A phenylalanine on a strand, flanked by a proline and an aspartate, is the landmark of this site on a DUF302 domain-containing protein from Polyangiaceae. The sequence below may cover just one domain of that protein. Nothing here was made or assayed: all structures and binding effects are computed predictions.

Target sequence: MKEHNRHRLALIDARFGRSNSDSSDAEAFEAAFFRVCDEVIRPVMEDVAAELGKLGHSPRIETGKLLHEDEWISPTISLRLGMRGRGEDSGYAAFGVLRWGAQPEVLAWLLVPPTPFDLYRYAHPNDIQADNVEQLLVDAVEHIFAHC

Starting minibinder, 76 residues: SEAEKLIEEAIKRVKEIVKKYEDLGDRLPMIRFKDENGEAKVLIFIKEMTSDTLTLDIYLKDKDGDKYYFTRTVER

The two are predicted to dock like this:
Amino acid sequence: MKEHNRHRLALIDARFGRSNSDSSDAEAFEAAFFRVCDEVIRPVMEDVAAELGKLGHSPRIETGKLLHEDEWISPTISLRLGMRGRGEDSGYAAFGVLRWGAQPEVLAWLLVPPTPFDLYRYAHPNDIQADNVEQLLVDAVEHIFAHC
Amino acid sequence: SEAEKLIEEAIKRVKEIVKKYEDLGDRLPMIRFKDENGEAKVLIFIKEMTSDTLTLDIYLKDKDGDKYYFTRTVER
Repeated sequence: MKEHNRHRLALIDARFGRSNSDSSDAEAFEAAFFRVCDEVIRPVMEDVAAELGKLGHSPRIETGKLLHEDEWISPTISLRLGMRGRGEDSGYAAFGVLRWGAQPEVLAWLLVPPTPFDLYRYAHPNDIQADNVEQLLVDAVEHIFAHC
Repeated sequence: SEAEKLIEEAIKRVKEIVKKYEDLGDRLPMIRFKDENGEAKVLIFIKEMTSDTLTLDIYLKDKDGDKYYFTRTVER
């Protein structure tokens, strides 16, 4: 079979699978994400933001916005660093639901404007733990500060 | 065919960005690409990078709003 046609069959199947998806499963995944945001991600982001604030930065935590131009990742929670002297051009670290693949996932990424970078993927929101979030956020801050 | 052309242009952009960030450590860029009218969109993640190849997770929304997800391995 020609590779182009194998590719087309895979795309056809991917579209068929999505059209038959159970919407209650997608809602449950999203509800779990919101719960983990409230119980795990936001508390850790607040701790990191407090430390950045002590250092003179103006960090902000944002929810419910698309941080990317496309519709691939929603809902999201992000920590915008608000670096001194950078204004709106500061980078951010974010977590969001990547729902347009075969199965939904939680994506963690960072932005060094204008370029986003992949940090980590979780198969389910319940896999997200506070010490893992803290480490990812500190790594993202280090990367953004080194390259902004 | 339009989707294939868009994917090819997006992959070319991936290769350019990878060269730019090759010496920045283990962080892999995410690539966003749109057609000239902004109606079709591609989001690409670099799943694996070897000395010779890139393995890409590709999310495509075509101009009709149809959404696709697939994986492709290309030369660096």

The binder begins with a helix, followed by a loop and four strands. The loop runs alongside the target's Pro116, Phe117 and Asp118, while the strands face the target's Trp72, Leu98, Trp100 and Leu107. Every mutation is in the binder. Each variant is built from and compared with the current lead, the best design so far, which is initially the starting sequence.

## Variant 1

What does p.Ile17Leu + p.Ala40Arg, in the helix and a loop respectively, do to the starting design?

Result: Computed binding goes down sharply. Neither original residue touches the target consistently, and the variant cannot be placed reliably, so contacts offer no explanation. The two mutations cannot be separated here, and both are dropped.

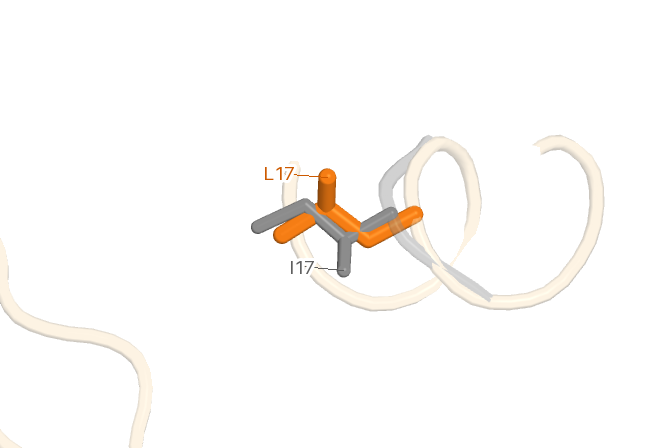
Close-up of p.Ile17Leu overlaid on the earlier pose, with the old side chain gray and the new one orange; target residues, blue in these views, are too distant to appear. These views use one predicted model apiece and draw its polar contacts as dashes; the discussion ignores those that don't recur across predictions.

## Variant 2

How does the binder fare with p.Leu24Phe + p.Met30Ile, both in the loop after the helix?

Result: It is predicted to bind more tightly and becomes the current lead. Leu24 had no lasting contact, whereas Phe24 rests against the target's Phe117. Ile30 keeps methionine's backbone hydrogen bond to the target's Pro116 and its packing on Pro116, Phe117 and Asp118, but gives up Leu107 and Trp109. The new pairing of aromatic rings may bury more nonpolar surface, though neither mutation can be credited alone.

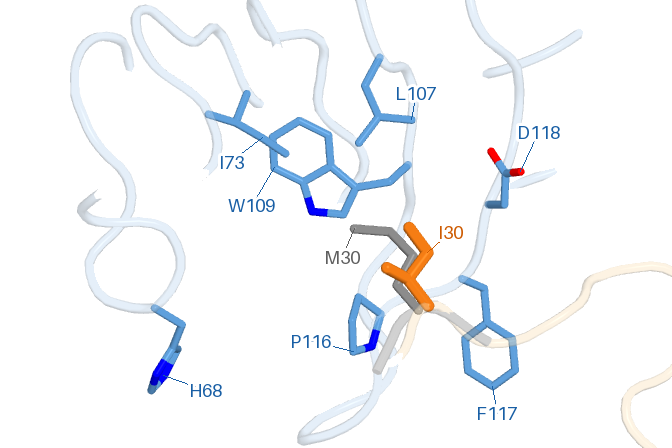
Close-up of p.Met30Ile with target residues including Leu107, Trp109, Pro116, Phe117 and Asp118.

## Variant 3

What follows from p.Leu28Asn in the same loop?

Result: The mutation is predicted to destabilize the complex severely and is rejected. Leu28 forms a backbone-to-backbone hydrogen bond with the target's Asp118; with Asn28, no dependable binding arrangement emerges. Asparagine has the same backbone groups, so leucine's side chain may be what holds the loop in position for that bond.

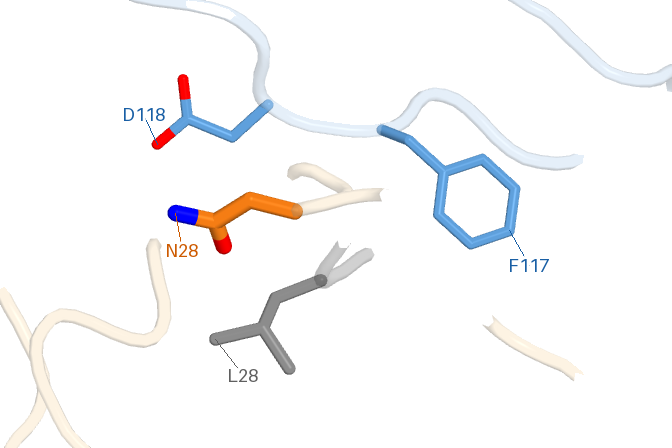
Close-up of p.Leu28Asn overlaid on the earlier pose, with target Phe117 and Asp118.

## Variant 4

How do four loop mutations, p.Asp23Arg + p.Phe24Asn + p.Arg27Glu + p.Leu28Phe, compare with the current lead?

Result: They give a much poorer predicted binder, and none is kept. Position 23 loses a faint contact with the target's His147, and Asn24 no longer packs on Phe117. Arg27 lay against the target's Phe117, Leu119 and His143 and formed a salt bridge with Asp139; Glu27 offers only a hydrogen bond to His143. Phe28 loses the backbone bond to Asp118. Uncovering Phe117 is plausibly costly, but the blame cannot be apportioned.

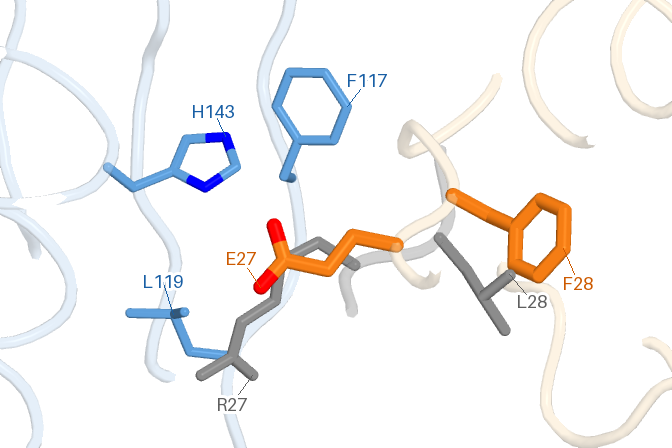
Close-up of p.Arg27Glu + p.Leu28Phe with target Phe117, Leu119 and His143, the old binder overlaid on the new pose.

## Variant 5

What is the effect of p.Phe45Met + p.Asp57His, on the second and third strands?

Result: This variant is predicted to bind more weakly, so the current lead stands. Met45 retains phenylalanine's contacts with the target's Leu98, Leu107 and Arg121 but not Asp118. His57 only brushes Arg121, where Asp57 made a salt bridge. Losing the charge pair, exchanging a rigid ring for a flexible chain, or both could be responsible.

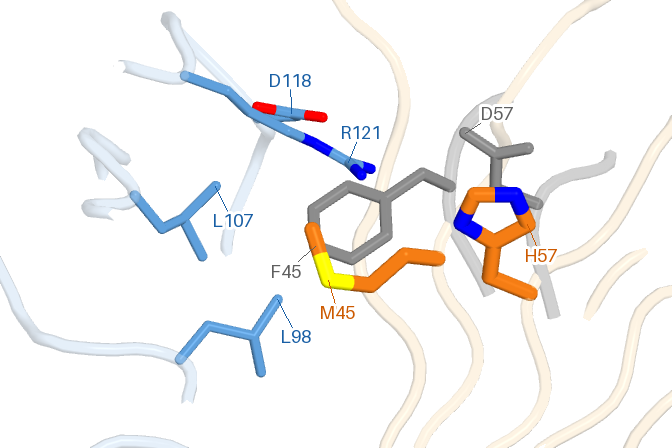
Close-up of p.Phe45Met + p.Asp57His with target Leu98, Leu107, Asp118 and Arg121.

## Variant 6

What does the loop mutation p.Ala40Arg do on its own?

Result: Computed binding falls steeply, and Ala40 stays. Neither side chain makes a persistent contact with the target, leaving the loss unexplained by the interface. This mutation could account for the outcome of variant 1, so p.Ile17Leu cannot be judged.

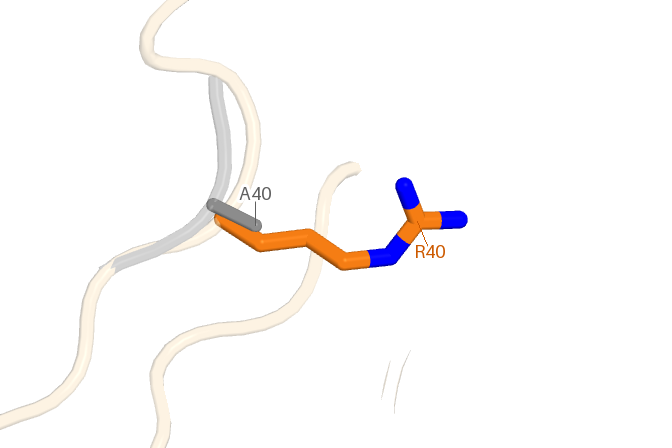
Close-up of p.Ala40Arg, the old binder overlaid on the new pose, with no target residue near enough to draw.

## Variant 7

How does the loop respond to p.Arg27Lys + p.Pro29Glu?

Result: The pair is predicted to destabilize the complex greatly and is discarded. Arg27 and Pro29 both lie against the target's Phe117 in the current lead, but the variant has no trustworthy placement. Lysine preserves the positive charge, while glutamate replaces a rigid, nonpolar ring with a flexible acid. That may loosen the loop, although the proline mutation is not isolated.

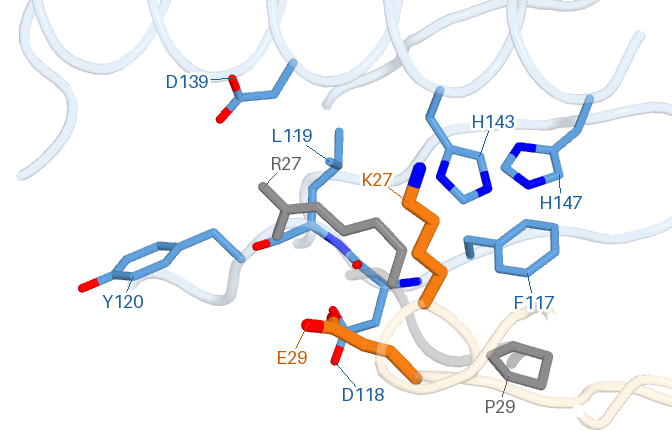
Close-up of p.Arg27Lys + p.Pro29Glu overlaid on the earlier pose, with target residues including Phe117, Asp139 and His143.

## Variant 8

What happens with p.Leu28Ile, which exchanges a loop residue for its isomer?

Result: The variant is a far poorer predicted binder, so Leu28 remains. The backbone hydrogen bond to the target's Asp118 disappears, and Ile28 merely grazes Phe117 and Asp118. Isoleucine is similarly hydrophobic but branches closer to the backbone. Together with the asparagine and phenylalanine variants, this suggests that the loop depends on leucine's particular shape.

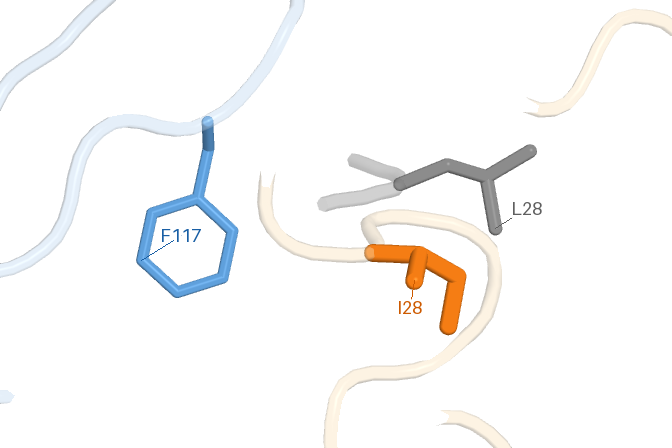
Close-up of p.Leu28Ile with target Phe117, the old binder overlaid on the new pose.

## Variant 9

What comes of p.Arg27Ser + p.Arg32Asn, in the loop and first strand?

Result: Predicted binding is much weaker, and the current lead is unchanged. Arg27 supplied packing around the target's Phe117 and a salt bridge to Asp139, while Arg32 hydrogen-bonded to the backbone of the target's His68. The short polar replacements may lack the necessary reach, but the variant's position is too uncertain to show which loss matters.

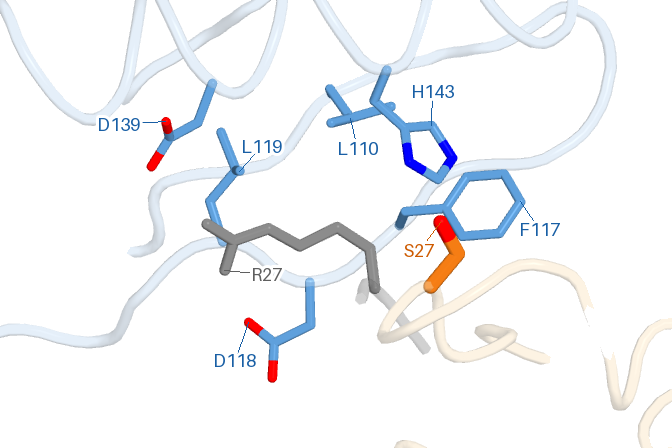
Close-up of p.Arg27Ser overlaid on the earlier pose, with target residues including Phe117, Leu119, Asp139 and His143.

## Variant 10

How does p.Phe45Asp, on the second strand, affect the complex?

Result: It is predicted to destabilize the complex strongly and is not adopted. Phe45 sits against the target's Leu98, Leu107, Asp118 and Arg121, whereas the Asp45 variant finds no convincing fit. Although the arginine could offer a charge partner, burying a carboxylate beside leucines and another aspartate is probably too costly.

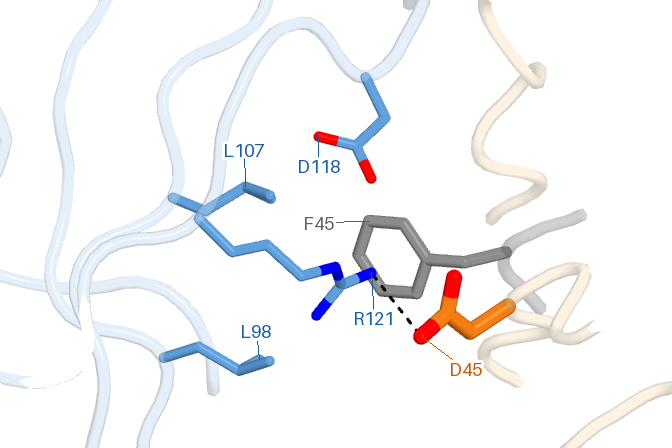
Close-up of p.Phe45Asp with target Leu98, Leu107, Asp118 and Arg121.

## Variant 11

What do the strand mutations p.Val42Gly + p.Met49Lys + p.Leu60Phe + p.Glu75Ser do together?

Result: Computed binding goes up, and all four enter the current lead. Position 42 skims the target's Trp72 before and after, position 60 trades a slight contact with Trp100 for one with Trp72, and positions 49 and 75 still make no regular contact. Elsewhere, the binder's Tyr21 now packs on the target's Phe117. The gain may be indirect, since the mutated residues' own contacts do not explain it.

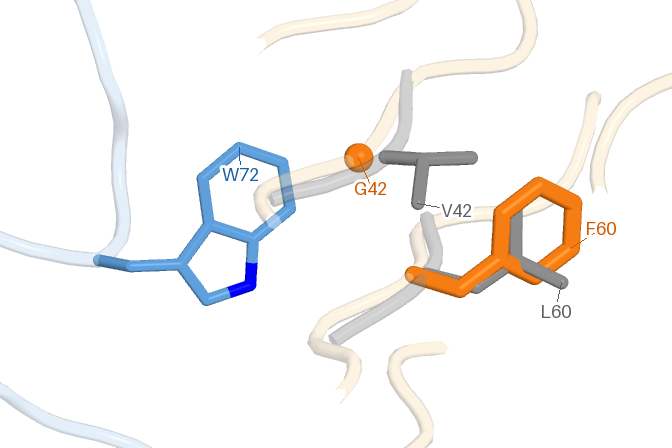
Close-up of p.Leu60Phe + p.Val42Gly with target Trp72, the old binder overlaid on the new pose.

## Variant 12

Where does p.Arg27Leu, in the loop, leave the design?

Result: It yields a better predicted binder, which takes over as the current lead. By this stage Arg27 packs on the target's Phe117, Leu119 and His143 without a steady salt bridge. Leu27 keeps Phe117 and His143, presumably covering these rings without the cost of partly burying a charge. That reading fits the earlier glutamate, lysine and serine variants, though each carried other mutations. Elsewhere, the binder's Lys67 gains contact with the target's Trp72 as Lys41 loses it.

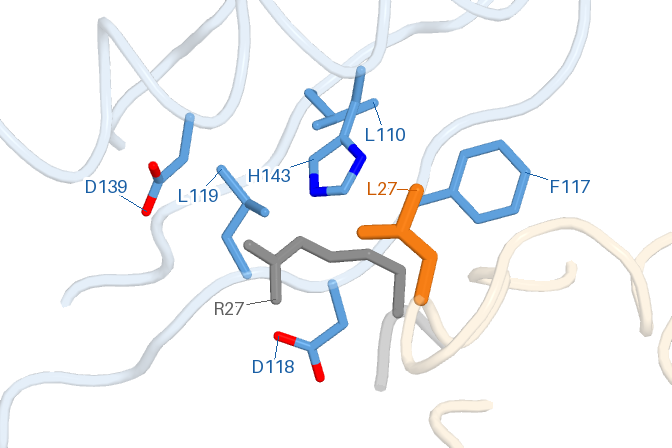
Close-up of p.Arg27Leu with target residues including Phe117, Leu119, Asp139 and His143.

## Variant 13

What difference does p.Phe24Met + p.Phe60Tyr, in the loop and third strand, make?

Result: Computed binding is essentially unchanged, and the current lead is retained. Met24 still packs on the target's Phe117 and His147, although it loses phenylalanine's contact with Val112. Tyr60, like Phe60, hardly meets the target's Trp72. Unless the mutations offset each other, position 24 seems to accept a long nonpolar side chain in place of a ring.

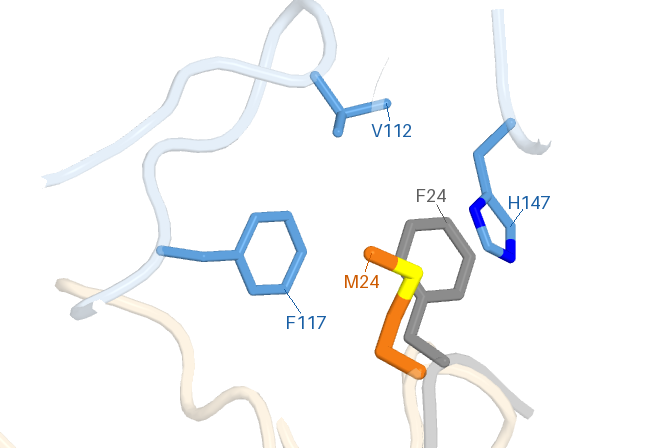
Close-up of p.Phe24Met with target Val112, Phe117 and His147.

## Variant 14

How does p.Ile30Leu + p.Arg32Phe + p.Leu43Met + p.Tyr59Thr perform across the loop and first three strands?

Result: The variant is predicted to bind far more weakly and is set aside. The binder shifts on the target. Leu30 loses the backbone bond to the target's Pro116 and the close packing around Trp109 and Phe117, and Phe32 also leaves Pro116. Met43 moves from the target's Trp72 and Ile73 to Leu98 and Trp100. Tyr59 spanned Trp72, Leu98, Trp100 and Gly101, but the smaller Thr59 reaches only Trp100. Both loop and strands appear to lose their fit, with no single mutation identifiable as the cause.

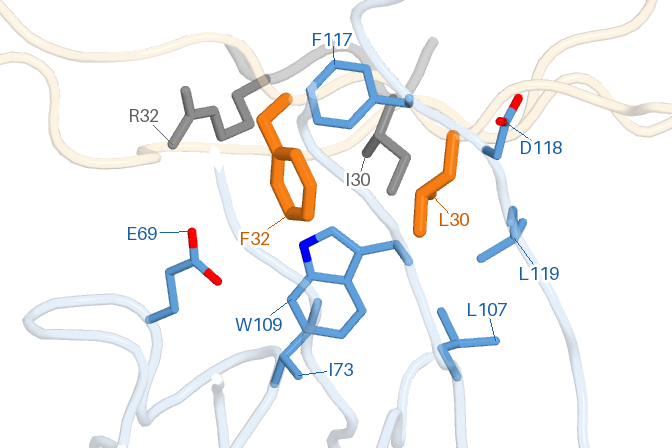
Close-up of p.Ile30Leu + p.Arg32Phe with target residues including Glu69, Ile73, Leu107, Trp109 and Phe117.

## Variant 15

What does p.Leu28Asn do in the current lead, which has changed since variant 3?

Result: Computed binding again drops heavily, and leucine is kept. Asn28 loses the backbone bond to the target's Asp118 and scarcely reaches Phe117. The binder moves, its Lys61 and Lys67 leaving the target's Trp72, while Asp57 regains its salt bridge with the target's Arg121. Leu28 apparently helps to align the whole interface.

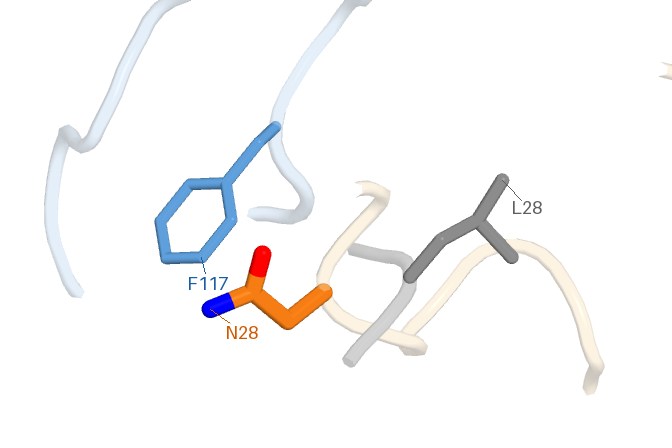
Close-up of p.Leu28Asn with target Phe117, the old binder overlaid on the new pose.

## Variant 16

What is the outcome of p.Leu43Asp on the second strand?

Result: This is a much poorer predicted binder, and the mutation is dropped. Leu43 nestles against the target's Trp72 and Ile73; with Asp43, the complex cannot be modelled with confidence. A short, charged side chain probably covers this hydrophobic patch poorly and is costly to strip of water.

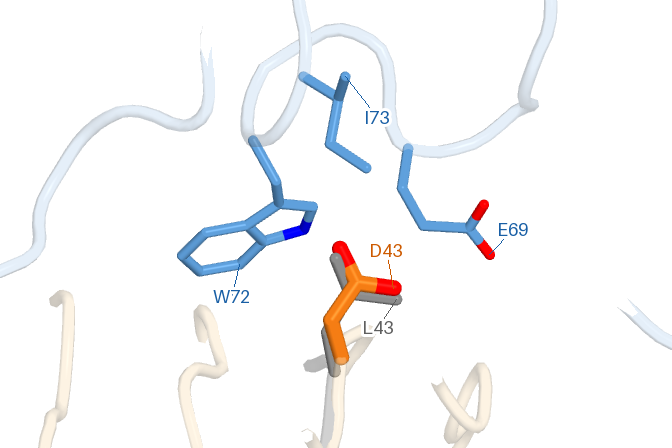
Close-up of p.Leu43Asp overlaid on the earlier pose, with target Glu69, Trp72 and Ile73.

## What the predictions favor

The best design overall is variant 12, carrying p.Leu24Phe + p.Arg27Leu + p.Met30Ile + p.Val42Gly + p.Met49Lys + p.Leu60Phe + p.Glu75Ser. It is predicted to bind far more tightly than the starting design, with a confidently modelled interface.

Final sequence: SEAEKLIEEAIKRVKEIVKKYEDFGDLLPIIRFKDENGEAKGLIFIKEKTSDTLTLDIYFKDKDGDKYYFTRTVSR

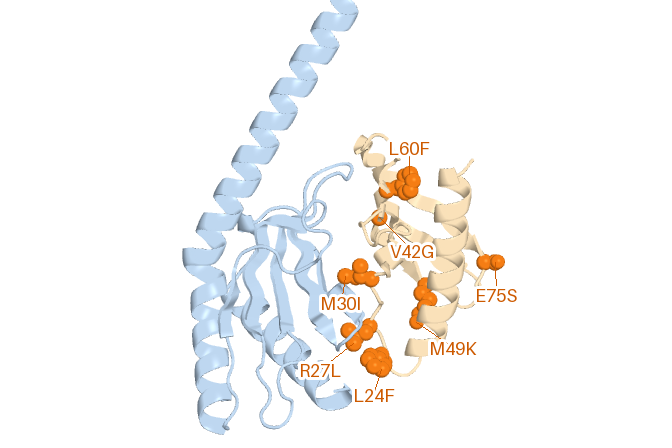
The whole final complex, with the target pale blue, the binder pale orange and side chains that differ from the start as orange spheres.

The predictions favor a largely nonpolar cover for the target's Phe117, supplied by the binder's Tyr21, Phe24, Leu27, Pro29 and Ile30. Position 27 does better with leucine than arginine, and position 24 appears to accept methionine. Binder residues 28 and 30 anchor the loop through backbone hydrogen bonds to the target's Asp118 and Pro116. Position 28 needs leucine among the residues tried, since even isoleucine is strongly disfavored.

On the binder's strands, the predictions favor hydrophobic side chains: Leu43 against the target's Trp72 and Ile73, and Phe45 against Leu98 and Leu107. The broad ring of the binder's Tyr59 bridges the target's Trp72 and Trp100, and Lys61 pairs with the target's Glu71, though neither is tested in isolation. The clearest things to avoid are aspartate at binder position 43 or 45, replacement of Leu28, and arginine at position 40, which lowers computed binding despite making no steady contact with the target.